# Redesigning a minibinder against the foldase PrsA

The target is the PpiC domain of foldase protein PrsA from Oceanobacillus iheyensis.

Target sequence: NTEIQAQHILLENEEDVAEVQQKIEDGEDFGELAQEYSTDTGSAENGGDLGYFSAGSMVPEFEEAAFSLEAGEISDPVQSTHGTHIIKVND

Starting minibinder: QNFIIESVRRVGKVFTVNVRDLKTNILLPLFIEPDGVRIPATMKFEPSPSAETEEEARRIAEENMEKVKEELGL

Folding the sequences together gives this model.
Amino acid sequence: NTEIQAQHILLENEEDVAEVQQKIEDGEDFGELAQEYSTDTGSAENGGDLGYFSAGSMVPEFEEAAFSLEAGEISDPVQSTHGTHIIKVND
Amino acid sequence: QNFIIESVRRVGKVFTVNVRDLKTNILLPLFIEPDGVRIPATMKFEPSPSAETEEEARRIAEENMEKVKEELGL
């Protein structure tokens, strides 16, 4: 399948990355964390949901990380020119 | 047109539009935010009038597809 469904949380500073990572480890909901922390105004209100997308539709760093994950997995922090992404693949 | 819009959905103040590029078969989301179009992963924001309906969001997405393809190298 060349299309995946994922959520992300976009963050601009290391302090927020550390907080979000800790809260994920503590079992807090990824979508609620996206609503609270993400600076991506396009997806934040929808829990960071990006919908389905194909390879070629995202920046390379994001795409490489997202397409390497299995369903249910959450990435380590991923750097891009837009900040730091934490990615969760759902399908 | 070399694309089709497969879905339009509103959540809060944002419409999510899923577009399939027919040349490459790439599926991509667009966010129609107040006052502009955002290409996901917070890449670029193109100013545009706000959409109040799904039909308006669809039209805005269509009108911006040339810029979207340029941004993505499609």

Nothing here is measured in a lab: every structure and every verdict is a computer prediction.

## Round 1: p.Phe31Ala

The binder's Phe31, on strand 3, rests against target Gly42, Ser43 and Leu50. Is binding diminished with alanine there? Yes, predicted binding drops, so the starting design remains the template for further changes. Ala31 reaches only target Gly42, suggesting that a methyl group cannot cover this patch.

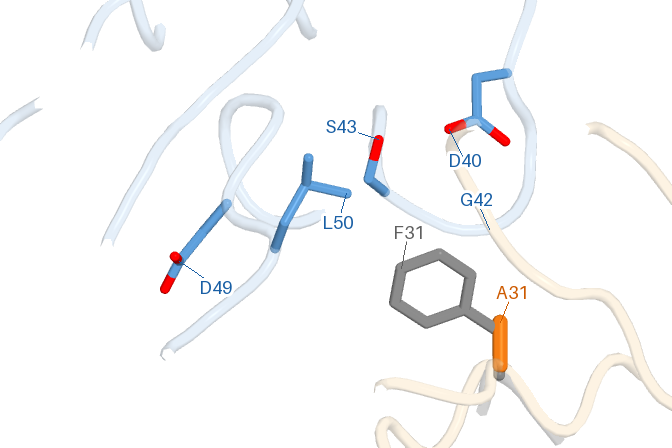
p.Phe31Ala, with the old side chain gray, the new one orange, and target Gly42, Ser43 and Leu50 blue. The close-ups each come from a single predicted structure, whose polar contacts are dashed; only those that persist from model to model count as bonds in the text.

## Round 2: p.Thr42Gly, p.Met43Gly, p.Glu46Leu

Binder loop residue Thr42 makes a backbone hydrogen bond to target His82. On strand 5, Met43 leans on that histidine, while Glu46 has no steady partner. Would I regret ordering this variant? No, predicted binding improves greatly, and it becomes the template.

The binder's Gly42 backbone now bonds to target Asp40, and neighboring Ala41 settles against target His8, Leu50 and Phe62. Glycine's flexibility may let the loop reseat, though this round cannot separate the changes.

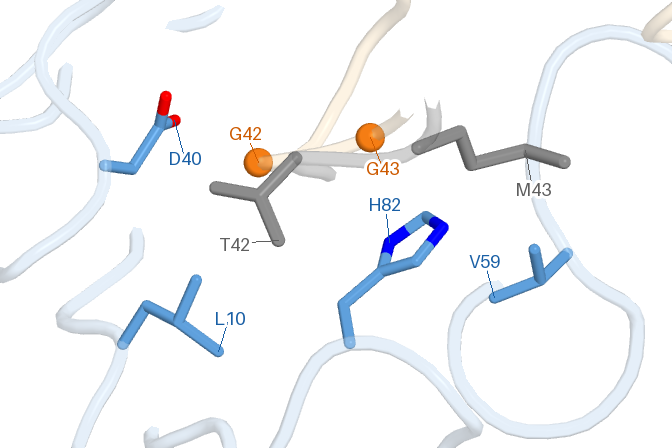
p.Thr42Gly and p.Met43Gly near target Asp40 and His82.

## Round 3: p.Ile26His

Ile26, on binder strand 3, lies against target Ser54, Gly56 and Ser57. Does histidine make the binder stick better? No, modelled binding worsens, and Ile26 stays. His26 hydrogen-bonds to the backbone of target Ala55 but leaves Gly56 and Ser57, a trade that apparently does not pay.

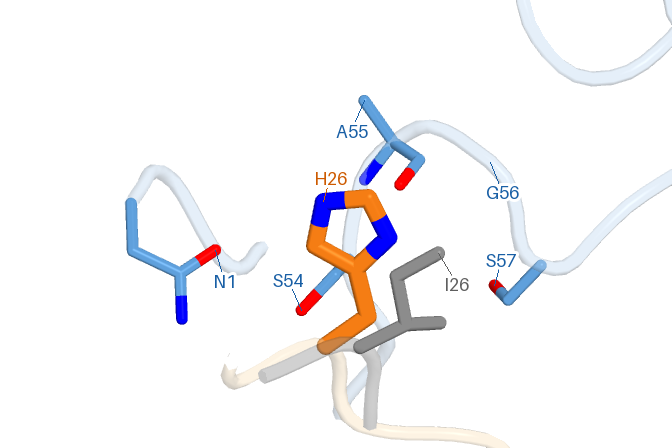
p.Ile26His beside target Ser54, Ala55, Gly56 and Ser57.

## Round 4: p.Phe31Tyr

The template's Phe31 covers target Gly42 and Leu50. Could tyrosine give a tighter hold? No, the predicted hold is far looser, and the change is dropped. Tyr31 adds a hydrogen bond to the backbone of target Leu50, but binder Ala41 loses target His8 and Leu50. Accommodating the hydroxyl may unseat the loop.

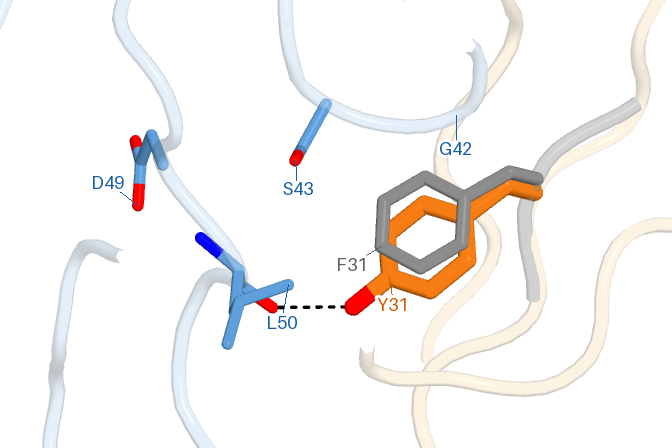
p.Phe31Tyr with target Gly42 and Leu50.

## Round 5: p.Lys13Arg

Binder loop residue Lys13 has a backbone hydrogen bond to target Glu45. Does arginine diminish binding? No, computed binding is about the same, and the template keeps lysine. Arg13 adds a salt bridge to that glutamate, perhaps too exposed to water to matter.

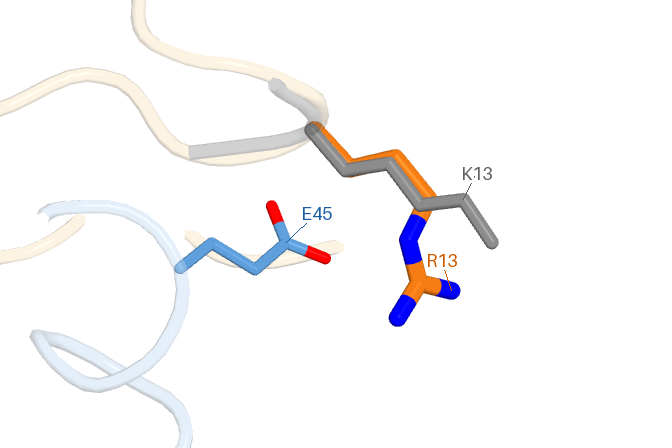
p.Lys13Arg beside target Glu45.

## Round 6: p.Leu27Gly, p.Phe31Met, p.Pro40Ala

Leu27, on binder strand 3, contacts target Glu3, Tyr52 and Phe53 and pairs backbones with Ser54. Binder Phe31 covers target Gly42 and Leu50, and loop residue Pro40 meets target Met58. Is this an order I'd regret? Probably: predicted binding gets worse, so the template stands.

Met31 and Ala40 retain their partners, while Gly27 keeps only its backbone bonds. Lost leucine packing is a plausible cause, though it is not isolated.

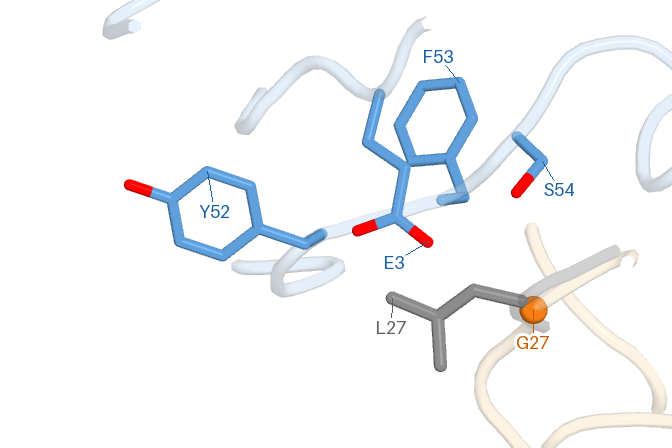
p.Leu27Gly with target Glu3, Tyr52, Phe53 and Ser54.

## Round 7: p.Asn2Ser, p.Leu74Ile

At the binder's ends, Asn2 has no steady target contact and Leu74 just grazes target Gly56. Does this pair of changes help it stick? Yes, predicted binding improves, and both enter the template. Ser2 and Ile74 are no more engaged than before, and binder Ile26 loses target Ser54, so the contacts do not explain the gain.

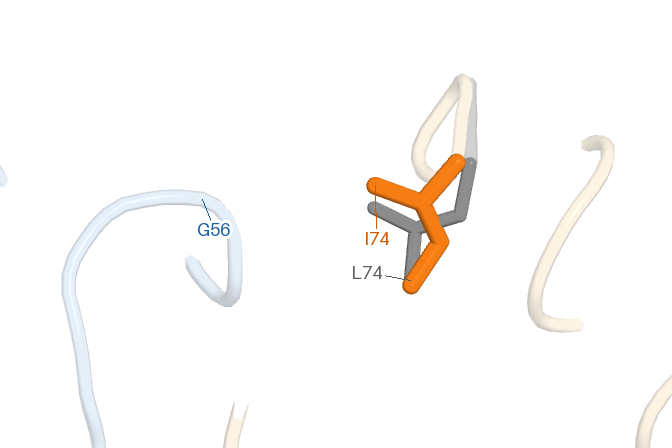
p.Leu74Ile near target Gly56.

## Round 8: p.Arg20Lys

Arg20, on binder strand 2, forms a salt bridge with target Glu3. Could lysine tighten the grip? No, the modelled grip loosens, and arginine stays. Lys20 keeps the charge but finds no steady partner, suggesting that the bridge needs arginine's longer reach and broader tip.

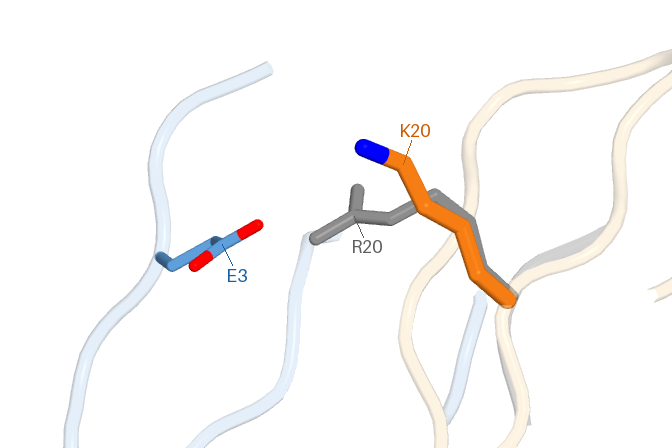
p.Arg20Lys near target Glu3.

## Round 9: p.Arg9Met, p.Leu72Ile

Arg9, on binder strand 1, makes a salt bridge with target Asp49, while Leu72, on the helix, brushes target Gly56 and Ser57. Is binding diminished in this variant? Yes, sharply in the prediction, and it is discarded. No reliable bound arrangement emerges. Methionine cannot form the salt bridge, which may be the problem, but either change could contribute.

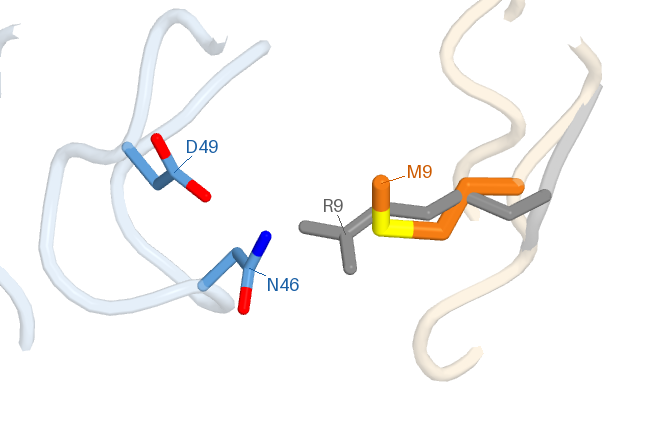
p.Arg9Met laid onto the earlier design's pose, near target Asn46 and Asp49.

## Round 10: p.Asn25Ala, p.Phe31Val, p.Leu72Phe

On binder strand 3, Asn25 skims target Ser54 and Phe31 covers target Gly42 and Leu50. Binder Leu72 brushes target Gly56 and Ser57. Would I regret ordering these together? Probably: expected binding is far worse, and none is kept. The binder cannot be placed with confidence. Losing the Phe31 ring is a suspect, given round 1, but the causes are entangled.

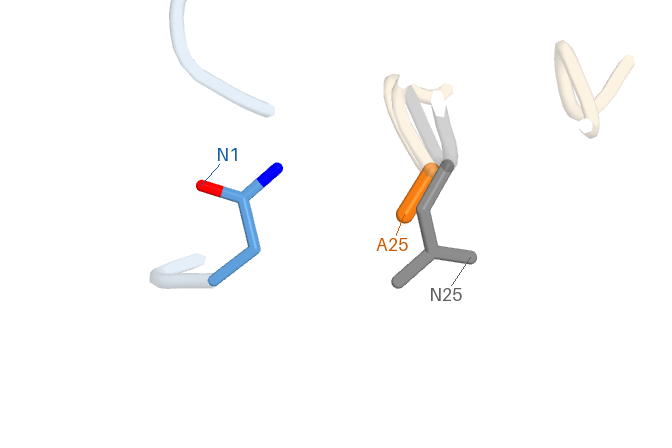
p.Asn25Ala laid onto the earlier design's pose, near target Asn1.

## Round 11: p.Leu28Phe

Leu28, on binder strand 3, makes only glancing contact with target Ser57. Does phenylalanine make the binder stick better? Yes, computed binding improves, giving a new template. Phe28 lightly touches target Phe53 as well as Ser57. The larger ring may fill spare space, though such faint contacts are thin evidence.

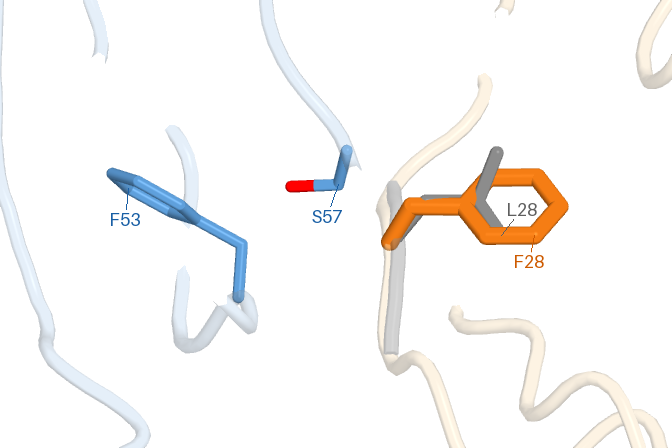
p.Leu28Phe with target Phe53 and Ser57.

## Round 12: p.Gly42Thr

The binder's Gly42 bonds through its backbone to target Asp40. Could restoring threonine give a tighter hold? No, the predicted hold is much looser, so glycine stays.

That bond disappears, and Thr42 merely grazes target His82. Despite new contacts elsewhere, binder Pro40 loses target Met58 and binder Ala41 loses target Phe62. This lone reversal shows that Gly42 matters in this template, probably by allowing a loop shape that threonine resists.

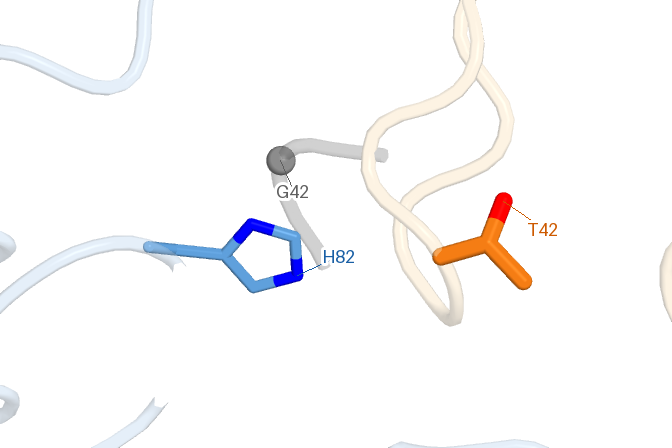
p.Gly42Thr near target His82, with the old binder laid onto the new pose.

## Round 13: p.Ile26Thr, p.Ala41Gly

In this template, Ile26 lies against target Ser54, Gly56 and Ser57, and Ala41 nestles among target His8, Leu50 and Phe62. Does shrinking both diminish binding? Yes, modelled binding weakens, and the template is unchanged. Thr26 keeps only target Ser57, and Gly41 makes just faint contacts. Lost nonpolar packing at either site could be responsible.

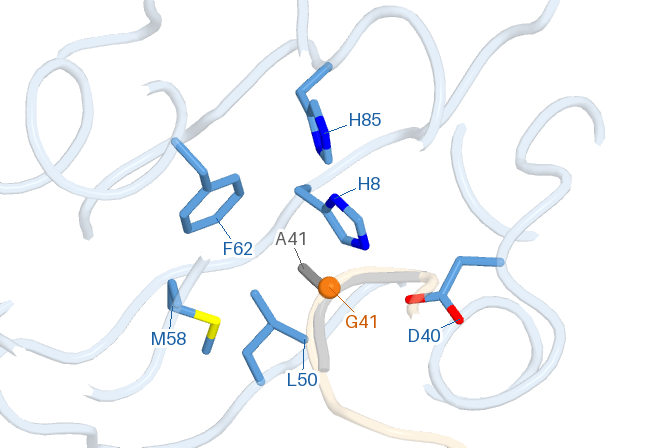
p.Ala41Gly among target His8, Leu50 and Phe62.

## Round 14: p.Leu72Val

The binder's Leu72 sits at the fringe of target Gly56 and Ser57. Is valine an order I'd regret? Not really: predicted binding is essentially unchanged, though the template keeps leucine. Val72 rests more firmly on target Ser57, but this edge contact seems to add little.

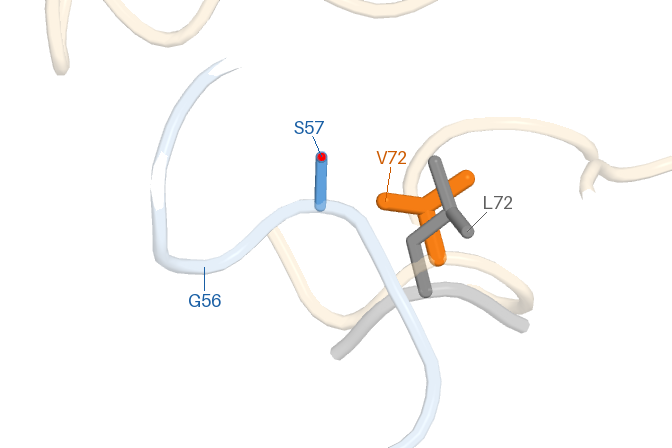
p.Leu72Val beside target Gly56 and Ser57.

## Round 15: p.Pro29Arg

Pro29, on binder strand 3, presses against target Met58. Does the binder stick better with arginine? No, computed binding is far worse, so proline stays. There is no trustworthy pose to inspect, but a long, charged side chain probably fits poorly against this nonpolar surface.

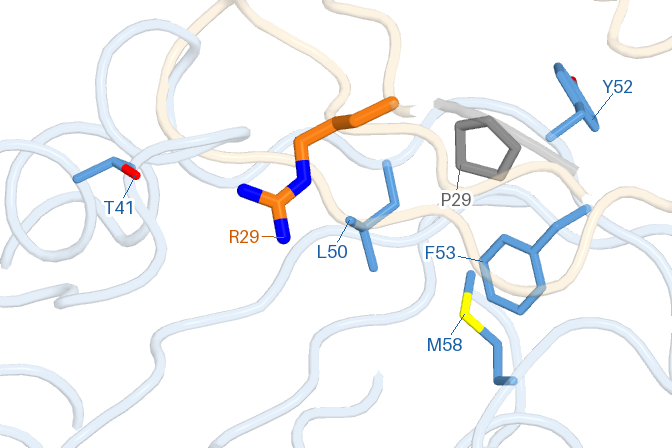
p.Pro29Arg laid onto the earlier design's pose, near target Leu50, Phe53 and Met58.

## Round 16: p.Phe31Leu, p.Glu33Asp, p.Ala41Leu

Binder Phe31 covers target Gly42 and Leu50, and its strand neighbor Glu33 hydrogen-bonds to target Thr41 and Gly42. Binder Ala41 meets target His8, Leu50 and Phe62. Could these changes tighten the hold? No, the predicted hold is far looser, and they are set aside.

Leu41 reaches additional target residues, including Met58 and His85, but Leu31 loses target Leu50 and the shorter Asp33 has no steady contact. Those losses may outweigh the added packing, although no single change can be blamed.

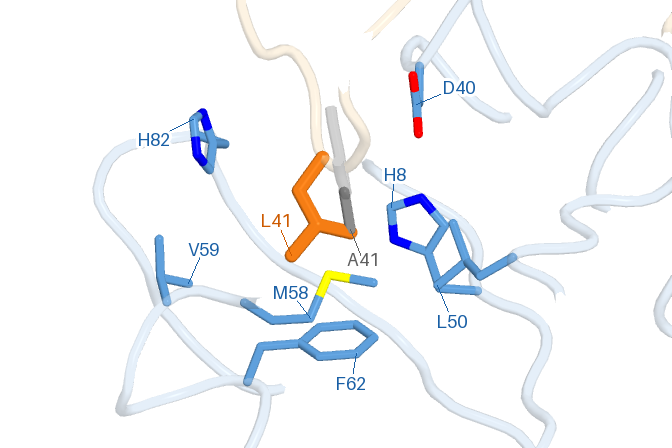
p.Ala41Leu among target His8, Leu50, Met58 and Phe62.

## What this target wants

The best design carries p.Asn2Ser, p.Leu28Phe, p.Thr42Gly, p.Met43Gly, p.Glu46Leu and p.Leu74Ile, and is predicted to bind far better than the start.

Final sequence: QSFIIESVRRVGKVFTVNVRDLKTNILFPLFIEPDGVRIPAGGKFLPSPSAETEEEARRIAEENMEKVKEELGI

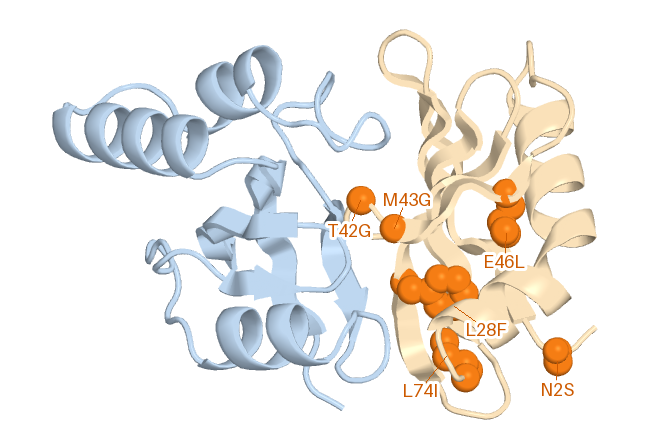
The final complex, with the target pale blue, the binder pale orange and changed side chains as orange spheres.

The predictions favor a largely nonpolar binder strand 3: Ile26 against target Gly56 and Ser57, Leu27 on target Tyr52 and Phe53, a ring at 28, compact Pro29 on target Met58, and Phe31 over target Gly42 and Leu50. They also favor glycine at binder position 42, with neighboring Ala41 tucked against target His8, Leu50 and Phe62.

Around this core, long polar side chains appear useful: Arg20 for target Glu3 and, less certainly, Glu33 for target Thr41. Binder Arg9 may be worth keeping, though its salt bridge is not among the final contacts.

The predictions argue against shrinking or hydroxylating the binder's Phe31, putting polar residues at 26, placing arginine at 29 or restoring threonine at 42. An extra hydrogen bond seems a poor bargain here when it costs existing packing.